Designing a helical minibinder against a C2 Aida-type domain-containing protein

The site on this target, a metazoan C2 Aida-type domain-containing protein, poses a problem of mixed chemistry. It spans helices, strands and loops, with hydrophobic side chains lying among charged ones. A binder has to cover the nonpolar surface while compensating any polar group that it takes out of water. The structures here are computed models, so every effect on binding is a prediction rather than a measurement.

Target sequence: MSDVNKTIQKWHASFKKGTDFDSWGQLVEAIDEYQILARQMQKEVQSASSDFTEEQKKTLGKIATCLEMRSASLQCTQTKEEFKLEDLKKLETIIKNILTYNKEFPFEVQPVPLRKILAPGEEENLELEEEEDAAAGAGSTEAFPPRAPGTLLPRLPSEPGMTLLTIKIEKIGLKDAGQCIDPYMTISVKDVNGVDLNPVQDTPVATRKEDTYVHFSVDIEIQRHLEKLPKGAAIFFEFKHYKPKKKFTSTKCFAFMEMDEIKPGPIVIELYKKPTDFKRKKLQLLTKKPLYLHLHQTLHKDS

Starting binder, 78 residues: MTREKLIEFIRRYGYGVPDDGDFLIYLTRELRLLRQRIENDRSIAEMPDEQFSILFHLLNRAFRRATGMSIEEYLERQ

Predicted structure:
């Protein structure tokens, strides 16, 4: 059995999975599957070493366009005509039989360029990391950053009528989490002008990583009673990791929480592109489909 | 915030708000997906309290960044 046939079987299974999710109302899963499949097909269309004919590549490009149109229909209420699930399903047999398909494509569409088909969290953050490494290199000899034990501080003494905040950092979601070396978080509390209000704290290096999560499970004690923080103060979380090519540690992304968001219980916070914007004026999401920092907040109030 | 109020917000917000900012695009996508779930099952109405709190805070952060107001402020104006 040729590699081409295995590829077609994978594409057919991915298409079936996406349309099943769509029909079941699991639209996030459907959108993700459609975008992944469209990208795979478009990469094959643009490959110089492809086993597909030029007519087959044209058909694959049109299928990718239909997947994009259905994905866009699921994501937006104000665009042009909806591309319906019933219409998308007509493409299943074309995918399955792509090697022998010789009929007119059933829809008036043009092939989609590769760069318009992005999987969630894909590509934008990986390319920038290597370029920033070059800008920051000022090596001493051998950099063996010690396993950092962290600089976490204990809870402040309680005061009557005052509230202390403990933030548990549970985990952070990153597409390349498993590749991060010696990851840790830096926590700071800043005023509206980005000036530190409290001592900066570093977590210990995280020891549990998965493909898409770094798990911390550490408590951060905020070093000021909440009632004493000025208006517009925010808590910043910077995710840092070691870059072995450049032999130094740098910020990969950040998140923040403003004082008026403090409420006991779990919260998730979207991740932003570096450099950290302590003034919160030019925030750029790390990815188009957000990735998150997972926290749990506990309030301690003494009467 | 109650589940009933958040479900009402999910059903109604987004009509007639044309903007292509990152947070509005994200919010529009999530609201469309959540409307589909509300219509097809009861998963949001029956969601455990912890998961509901996470959902509300996530939507509220996106809404504040897109519009400058909280979901609660928006609902009070209705």
């Amino acid at each position: 059995m040729s590699d081409v046939n295995k590829t077609i079987q994978k594409w057919h299974a991915s298409f079936k999975k996406g349309t099943d999710f769509d029909s079941w109302g699991q639209l996030v899963e459907a959108i993700d599957e459609y975008q992944i499949l469209a990208r795979q097909m478009q990469k094959e269309v643009q490959s110089a070493s492809s086993d597909f004919t030029e007519e087959q590549k044209k058909t694959l490009g049109k299928i990718a366009t239909c997947l994009e149109m259905r994905s866009a229909s699921l994501q937006c209420t104000q665009t042009k005509e909806e591309f319906k699930l019933e219409d998308l399903k007509k493409l299943e047999t074309i995918i399955k039989n792509i090697l022998t398909y010789n009929k007119e494509f059933p829809f008036e569409v043009q092939p989609v360029p590769l760069r318009k088909i992005l999987a969630p969290g894909e590509e934008e953050n990986l390319e920038l990391e290597e370029e920033e490494d070059a800008a920051a290199g000022a090596g001493s000899t051998e950099a063996f950053p010690p396993r950092a034990p962290g600089t976490l501080l204990p809870r402040l003494p309680s005061e009557p009528g005052m509230t202390l905040l403990t933030i548990k950092i549970e985990k952070i979601g990153l597409k390349d989490a498993g590749q991060c070396i010696d990851p840790y978080m830096t926590i700071s509390v800043k005023d509206v002008n980005g000036v530190d209000l409290n001592p900066v704290q570093d977590t210990p290096v995280a020891t549990r990583k998965e493909d898409t999560y770094v798990h911390f499970s550490v408590d951060i004690e905020i070093q000021r009673h909440l009632e004493k923080l000025p208006k517009g103060a925010a808590i910043f979380f910077e995710f840092k990791h070691y870059k072995p090519k450049k032999k130094f540690t740098s910020t990969k992304c950040f998140a923040f929480m403003e004082m008026d968001e403090i409420k006991p219980g779990p919260i998730v916070i979207e991740l932003y592109k570096k450099p950290t914007d302590f003034k919160r004026k030019k925030l750029q999401l790390l990815t188009k489909k957000p990735l998150y920092l997972h926290l749990h907040q506990t309030l301690h109030k003494d009467s | 915030m109650t589940r009933e109020k958040l479900i009402e917000f999910i059903r109604r917000y987004g009509y007639g708000v044309p903007d292509d900012g990152d947070f509005l695009i994200y919010l529009t996508r999530e609201l469309r997906l959540l409307r589909q779930r509300i219509e097809n099952d009861r998963s949001i109405a029956e969601m455990p309290d912890e998961q509901f709190s996470i959902l509300f805070h996530l939507l509220n952060r996106a809404f504040r960044r897109a519009t400058g107001m909280s979901i609660e402020e928006y609902l009070e104006r209705q």

Each step mutates the incumbent, the best design so far. That is initially the starting binder, for which the modeling finds no reliable placement on the target.

Step 1. R29K + R61K replaces arginines in the binder's second and fourth helices, neither of which has an assignable partner. With these mutations, the modeled complex appears less stable than the incumbent's, and the placement remains uncertain. Lysine keeps the charge but loses the guanidinium group's broad hydrogen-bonding edge, although nothing here shows whether that matters.

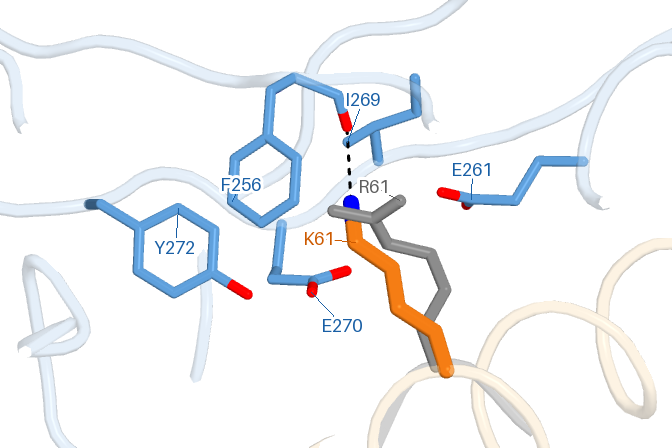
R61K near target F256, E261 and E270, with the old binder overlaid on the new pose, the old side chain in gray, the new one in orange and target residues in blue. Throughout, dashed lines are the polar contacts of just the one model drawn; a bond that most other predictions lack is treated as absent in the text.

Step 2. L31G + L55S removes a leucine from each of the same helices, again with no known target contacts. The pair is predicted to reduce affinity, and the binder is still not convincingly docked. Glycine and serine both favor helix less than leucine and bury less surface, so the cost may lie in the binder's own fold.

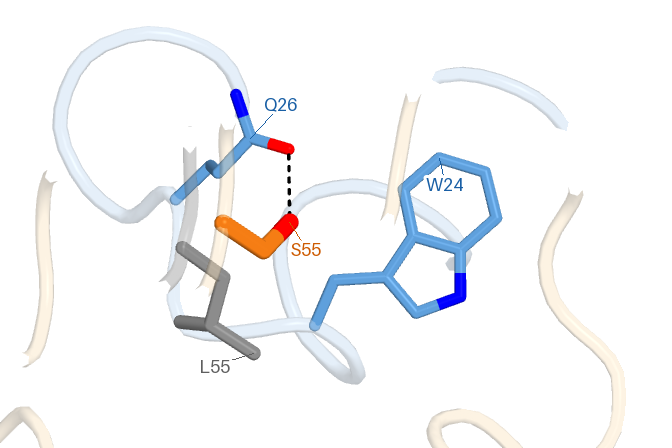
L55S near target W24 and Q26, with the old binder overlaid on the new pose.

Step 3. R29S + R61K returns to the two arginines, whose partners are unknown, now putting a small neutral residue at 29. Predicted binding trails the incumbent's, and no dependable pose emerges. R61K is shared with step 1, but position 29 changes both times, so the loss cannot be assigned to it.

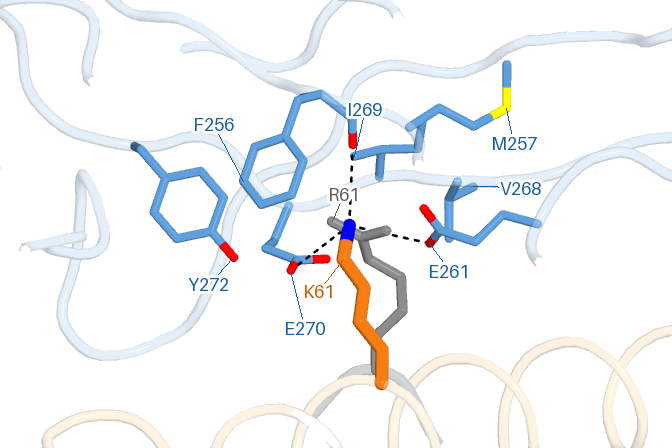
R61K with target F256, E261, V268 and E270 nearby.

Step 4. E50D + R61L shortens an acid and makes an arginine hydrophobic, both in the fourth helix and without defined contacts. The computed complex looks less stable than the incumbent's, and its geometry is unresolved. Aspartate's poorer helix propensity and the lost positive charge are both possible causes.

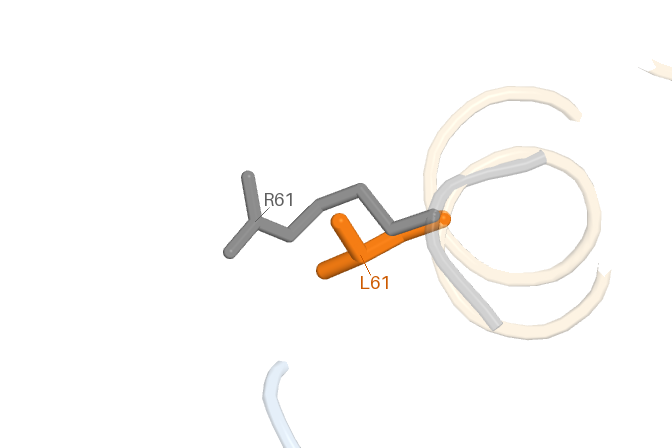
R61L, with the old binder overlaid on the new pose and no target residue close enough to draw.

Step 5. E50S + R65W removes opposite charges from the fourth helix, at positions with no established partners. Affinity is predicted to fall, and the binder again fails to settle. Tryptophan offers a large surface for burial, but that pays only where a complementary surface receives it.

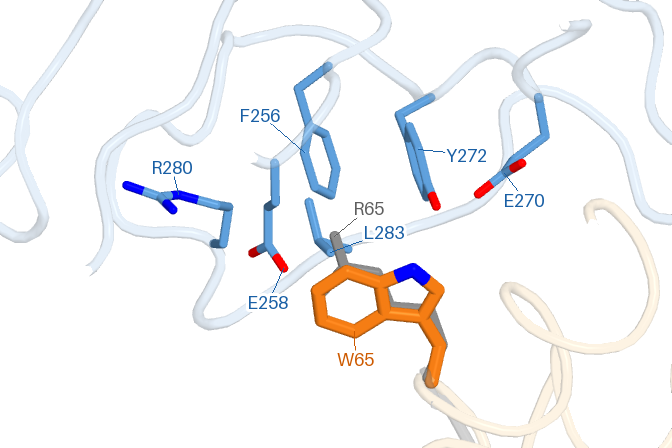
R65W near target F256, E258, Y272 and L283, with the old binder overlaid on the new pose.

Step 6. L33N + R65A makes a second-helix leucine polar and truncates a fourth-helix arginine, neither yet tied to any target residue. Modeled binding falls short of the incumbent's. The pose is too uncertain to give a reason, though asparagine is generally a poor substitute for leucine within a helix.

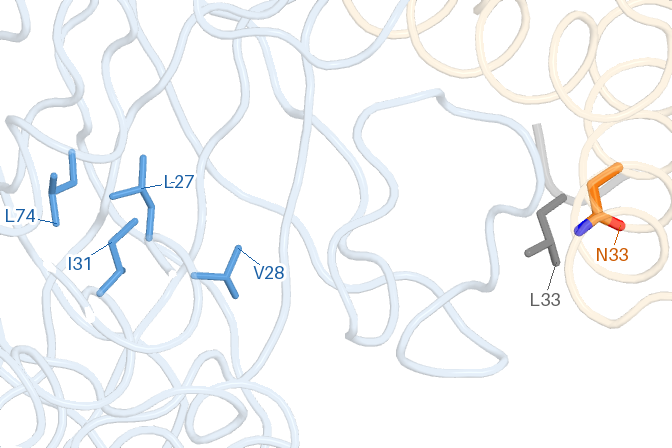
L33N beside target L27, V28, I31 and L74.

Step 7. F23E + R29G replaces an aromatic ring and an arginine in the second helix, whose contacts are likewise undefined. In the model, this complex appears less stable than the incumbent's, still with no trustworthy orientation. Lost hydrophobic surface, added negative charge and a helix loosened by glycine could each contribute.

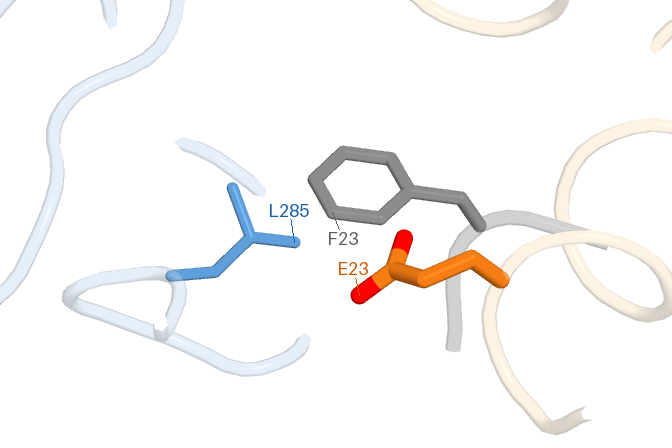
F23E near target L285, with the old binder overlaid on the new pose.

Step 8. E30Q + N40R neutralizes an acid and adds a base in the second helix, where the old residues have no identifiable partners. The pair is predicted to enhance affinity, and it gives the new incumbent, now with a well-defined pose. Binder Q30 lies against target Q26 and V28 and hydrogen-bonds to target E29 and the backbone of L27 and V28. Binder R40 forms a salt bridge with target E82 and hydrogen-bonds to the backbone of S73 and C76. An amide can both donate and accept hydrogen bonds, and it probably suits a close approach to backbone and a glutamate better than a carboxylate does. Both new residues engage the target, so neither can take sole credit.

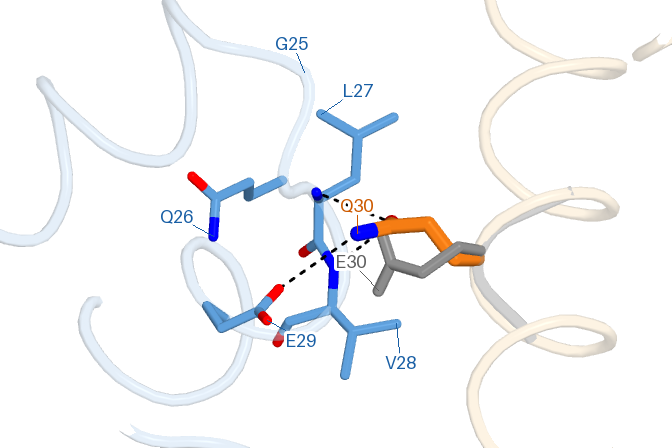
E30Q against the target segment from G25 to E29, with the old binder overlaid on the new pose.

Step 9. D41N + L55N alters a loop aspartate that sits near the like charge of target E82, and a fourth-helix leucine resting on target G25. Predicted binding trails the incumbent's by a wide margin, and the defined pose is lost. Neutralizing the aspartate ought to relieve repulsion, which makes L55N the likelier culprit, in keeping with L55S in step 2. Neither leucine mutation is tested alone, however.

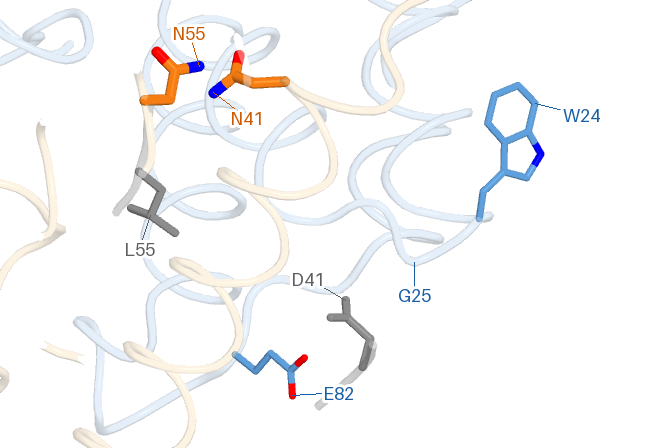
L55N and D41N, with target W24, G25 and E82.

Step 10. Q30S + R65Q shortens the glutamine bonded to the target's L27 to E29 segment and neutralizes an arginine that lies on target F256. The modeled complex appears far less stable than the incumbent's, and its placement becomes unreliable. Serine probably cannot reach glutamine's hydrogen-bond partners, though the change at binder position 65 may also cost something.

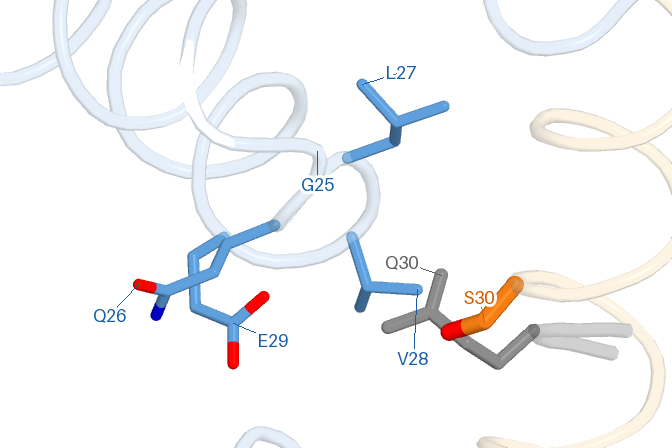
Q30S beside target Q26, L27, V28 and E29.

Step 11. R40E + R65L reverses the charge of the arginine paired with target E82 and the S73 and C76 backbone, and puts leucine in place of the one on target F256. Affinity is predicted to drop sharply, and the docking is again uncertain. Glutamate would repel target E82 and cannot donate hydrogen bonds to backbone carbonyls. That is a plausible explanation, but R65L is a confounder, since every variant replacing binder R65 has fared worse.

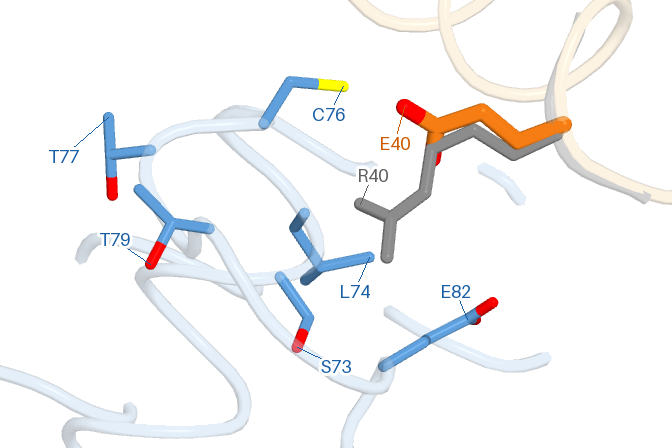
R40E near target S73, C76 and E82.

Step 12. Y26L + Q51M changes a residue in each contacting helix. Binder Y26 touches target V28, E29 and P290 and hydrogen-bonds to E29 and Y292, while binder Q51 rests against target S23 and W24. Computed binding resembles that of the incumbent, which is retained. The pose shifts: the leucine keeps only target P290, and the methionine touches target W24 and makes a backbone hydrogen bond to target Q26. Binder F23 leaves target E270, and binder Q30 loses its contact with target Q26 and its bond to the L27 backbone. Methionine against tryptophan may offset these losses, or the tyrosine's hydrogen bonds may be worth little more than those it could make with water.

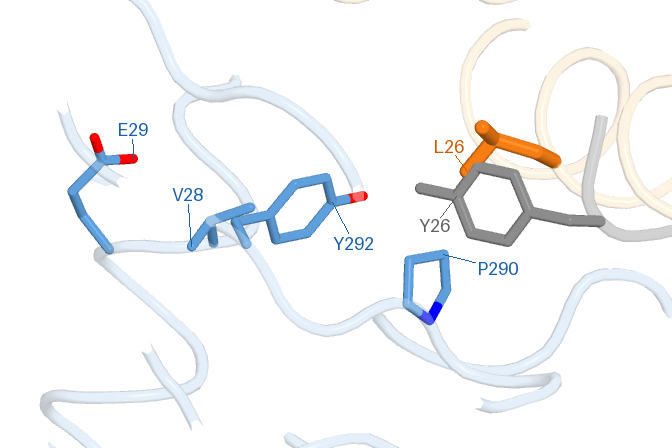
Y26L with target V28, E29, P290 and Y292.

Step 13. F23M + H57Q replaces two rings with flexible chains. In the second helix, binder F23 contacts target E270, Y272 and L285, and in the fourth, binder H57 contacts target K263 and I267. With both mutations, the complex is predicted to be far more stable, and this design becomes the incumbent. Methionine keeps target E270 and L285, and glutamine keeps I267. Target Y272, no longer touched by binder residue 23, now hydrogen-bonds to binder R65. Methionine may fit more easily than a rigid ring while preserving the nonpolar character that F23E lacked. The contacts alone hardly account for so large a gain, and either mutation could be responsible.

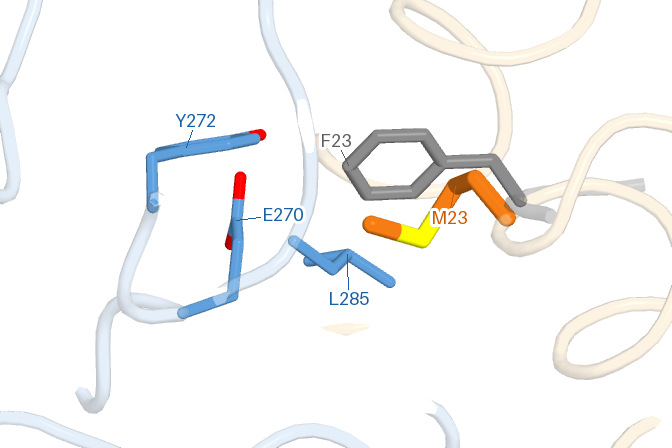
F23M among target E270, Y272 and L285.

Step 14. I54Q + L58V changes neighboring turns of the fourth helix, where binder I54 touches target W24, P266 and V268, and binder L58 touches target Q26 and Y292. The pair is predicted to enhance affinity and is carried forward in a new incumbent. The glutamine retains only target V268 and the valine only target Q26. Elsewhere, binder L33 gains target Q75, and binder Q51 loses target S23. Less hydrophobic bulk here may let the helices seat more comfortably, but the contact changes offer no clear explanation.

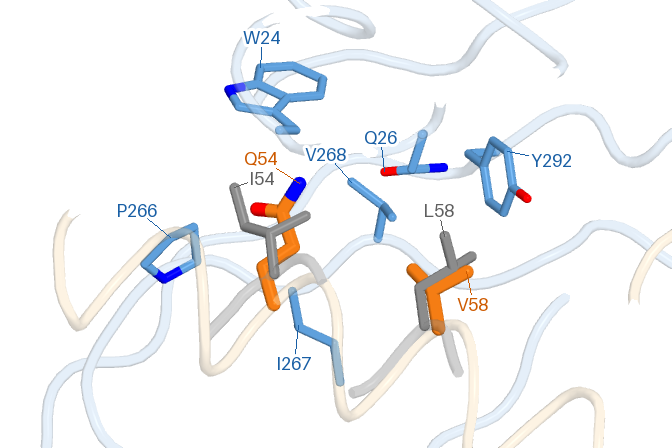
I54Q and L58V with target W24, Q26, P266, V268 and Y292.

Step 15. Q36I + F63L replaces a second-helix glutamine that lies on target C76 and a fourth-helix phenylalanine with no persistent target contact. Predicted binding falls far behind the incumbent's. The isoleucine touches target T77 instead of C76, and the leucine stays out of the interface. A beta-branched hydrophobe may fit this loop poorly, while F63L could weaken the binder's internal packing.

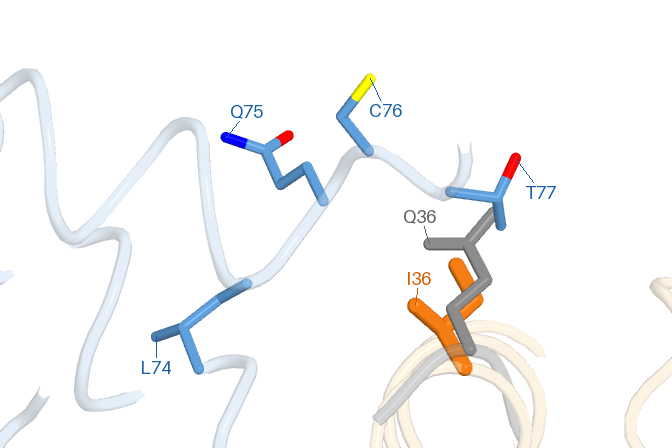
Q36I beside target Q75, C76 and T77.

Step 16. Q36I + R42E changes the same glutamine on target C76 and reverses the charge of a third-helix arginine that has no lasting target partner. The modeled complex appears much less stable than the incumbent's. Isoleucine again moves to target T77, and the glutamate makes no stable contact. Binder R37 loses both its salt bridge with target E82 and its hydrogen bond to the S73 backbone, which may explain part of the decline.

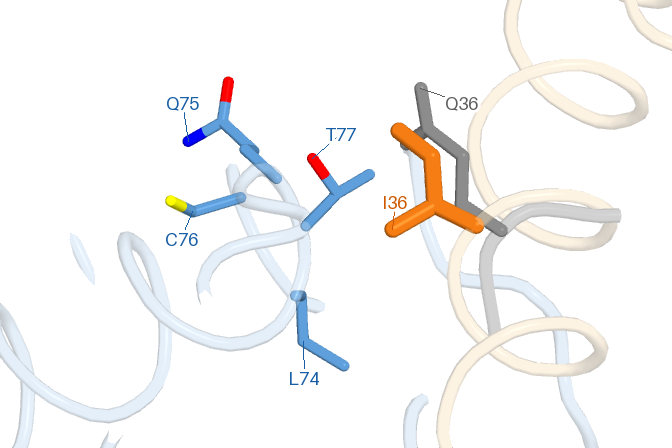
Q36I with target residues L74 through T77.

Step 17. Y13A + Q36I truncates a first-helix tyrosine that does not consistently reach the target, and again replaces the glutamine on target C76. Affinity is predicted to fall. The alanine remains outside the interface, and the isoleucine touches target Q75 and T77. Binder D22 gains target L285, and binder R65 trades its contact with target L283 for a salt bridge with E258, but binder R37 again loses the target S73 backbone. Three losses with different partner mutations point toward Q36I, perhaps through disturbed packing around target C76, although it is never isolated.

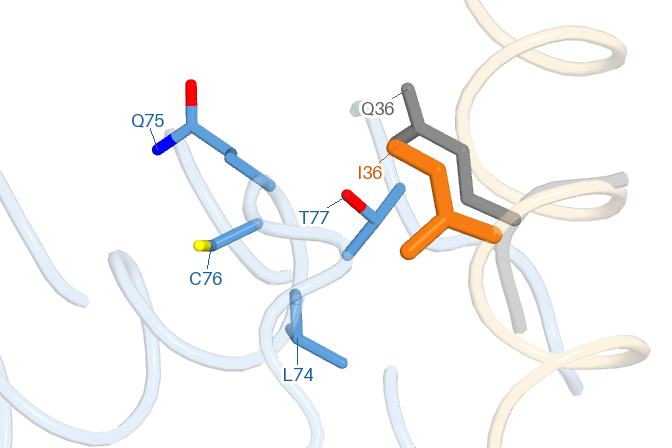
Q36I next to target L74, Q75, C76 and T77.

The best design is the incumbent from step 14, carrying F23M + E30Q + N40R + I54Q + H57Q + L58V. It has a confidently modeled interface and is predicted to bind far better than the starting binder.

Final sequence: MTREKLIEFIRRYGYGVPDDGDMLIYLTRQLRLLRQRIERDRSIAEMPDEQFSQLFQVLNRAFRRATGMSIEEYLERQ

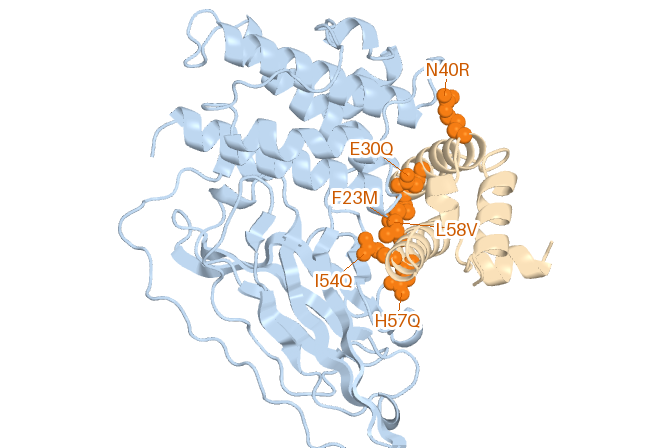
The whole final complex, with the target in pale blue, the binder in pale orange and side chains that differ from the start as orange spheres.

The predictions favor an interface carried by the binder's second and fourth helices, though paired mutations leave each single preference an inference. In the second helix, they favor an amide at 30 to bond with the target's L27 to E29 segment, a flexible hydrophobe at 23 against target L285, and leucines at 33 and 34 over target L27. Y26 hydrogen-bonds to target E29 and Y292, but leucine is tolerated there alongside Q51M. Toward the end of this helix, they favor glutamine at 36 and arginines at 37 and 40. In the final model, binder R37 holds target E82 and the S73 backbone, while binder Q36 and R40 lie against target C76.

In the fourth helix, the predictions favor glutamines at 54 and 57 against target V268 and I267, leucine at 55 over target G25, and valine at 58 against target Q26. Arginines complete this face: binder R61 pairs with target E261 and E270, binder R64 pairs with target E258 and D260, and binder R65 rests on target L283. The changes they disfavor are an acid at binder position 23 or 40, serine at 30, isoleucine at 36, small polar residues at 33 or 55, and replacement of the arginines at 29, 61 and 65.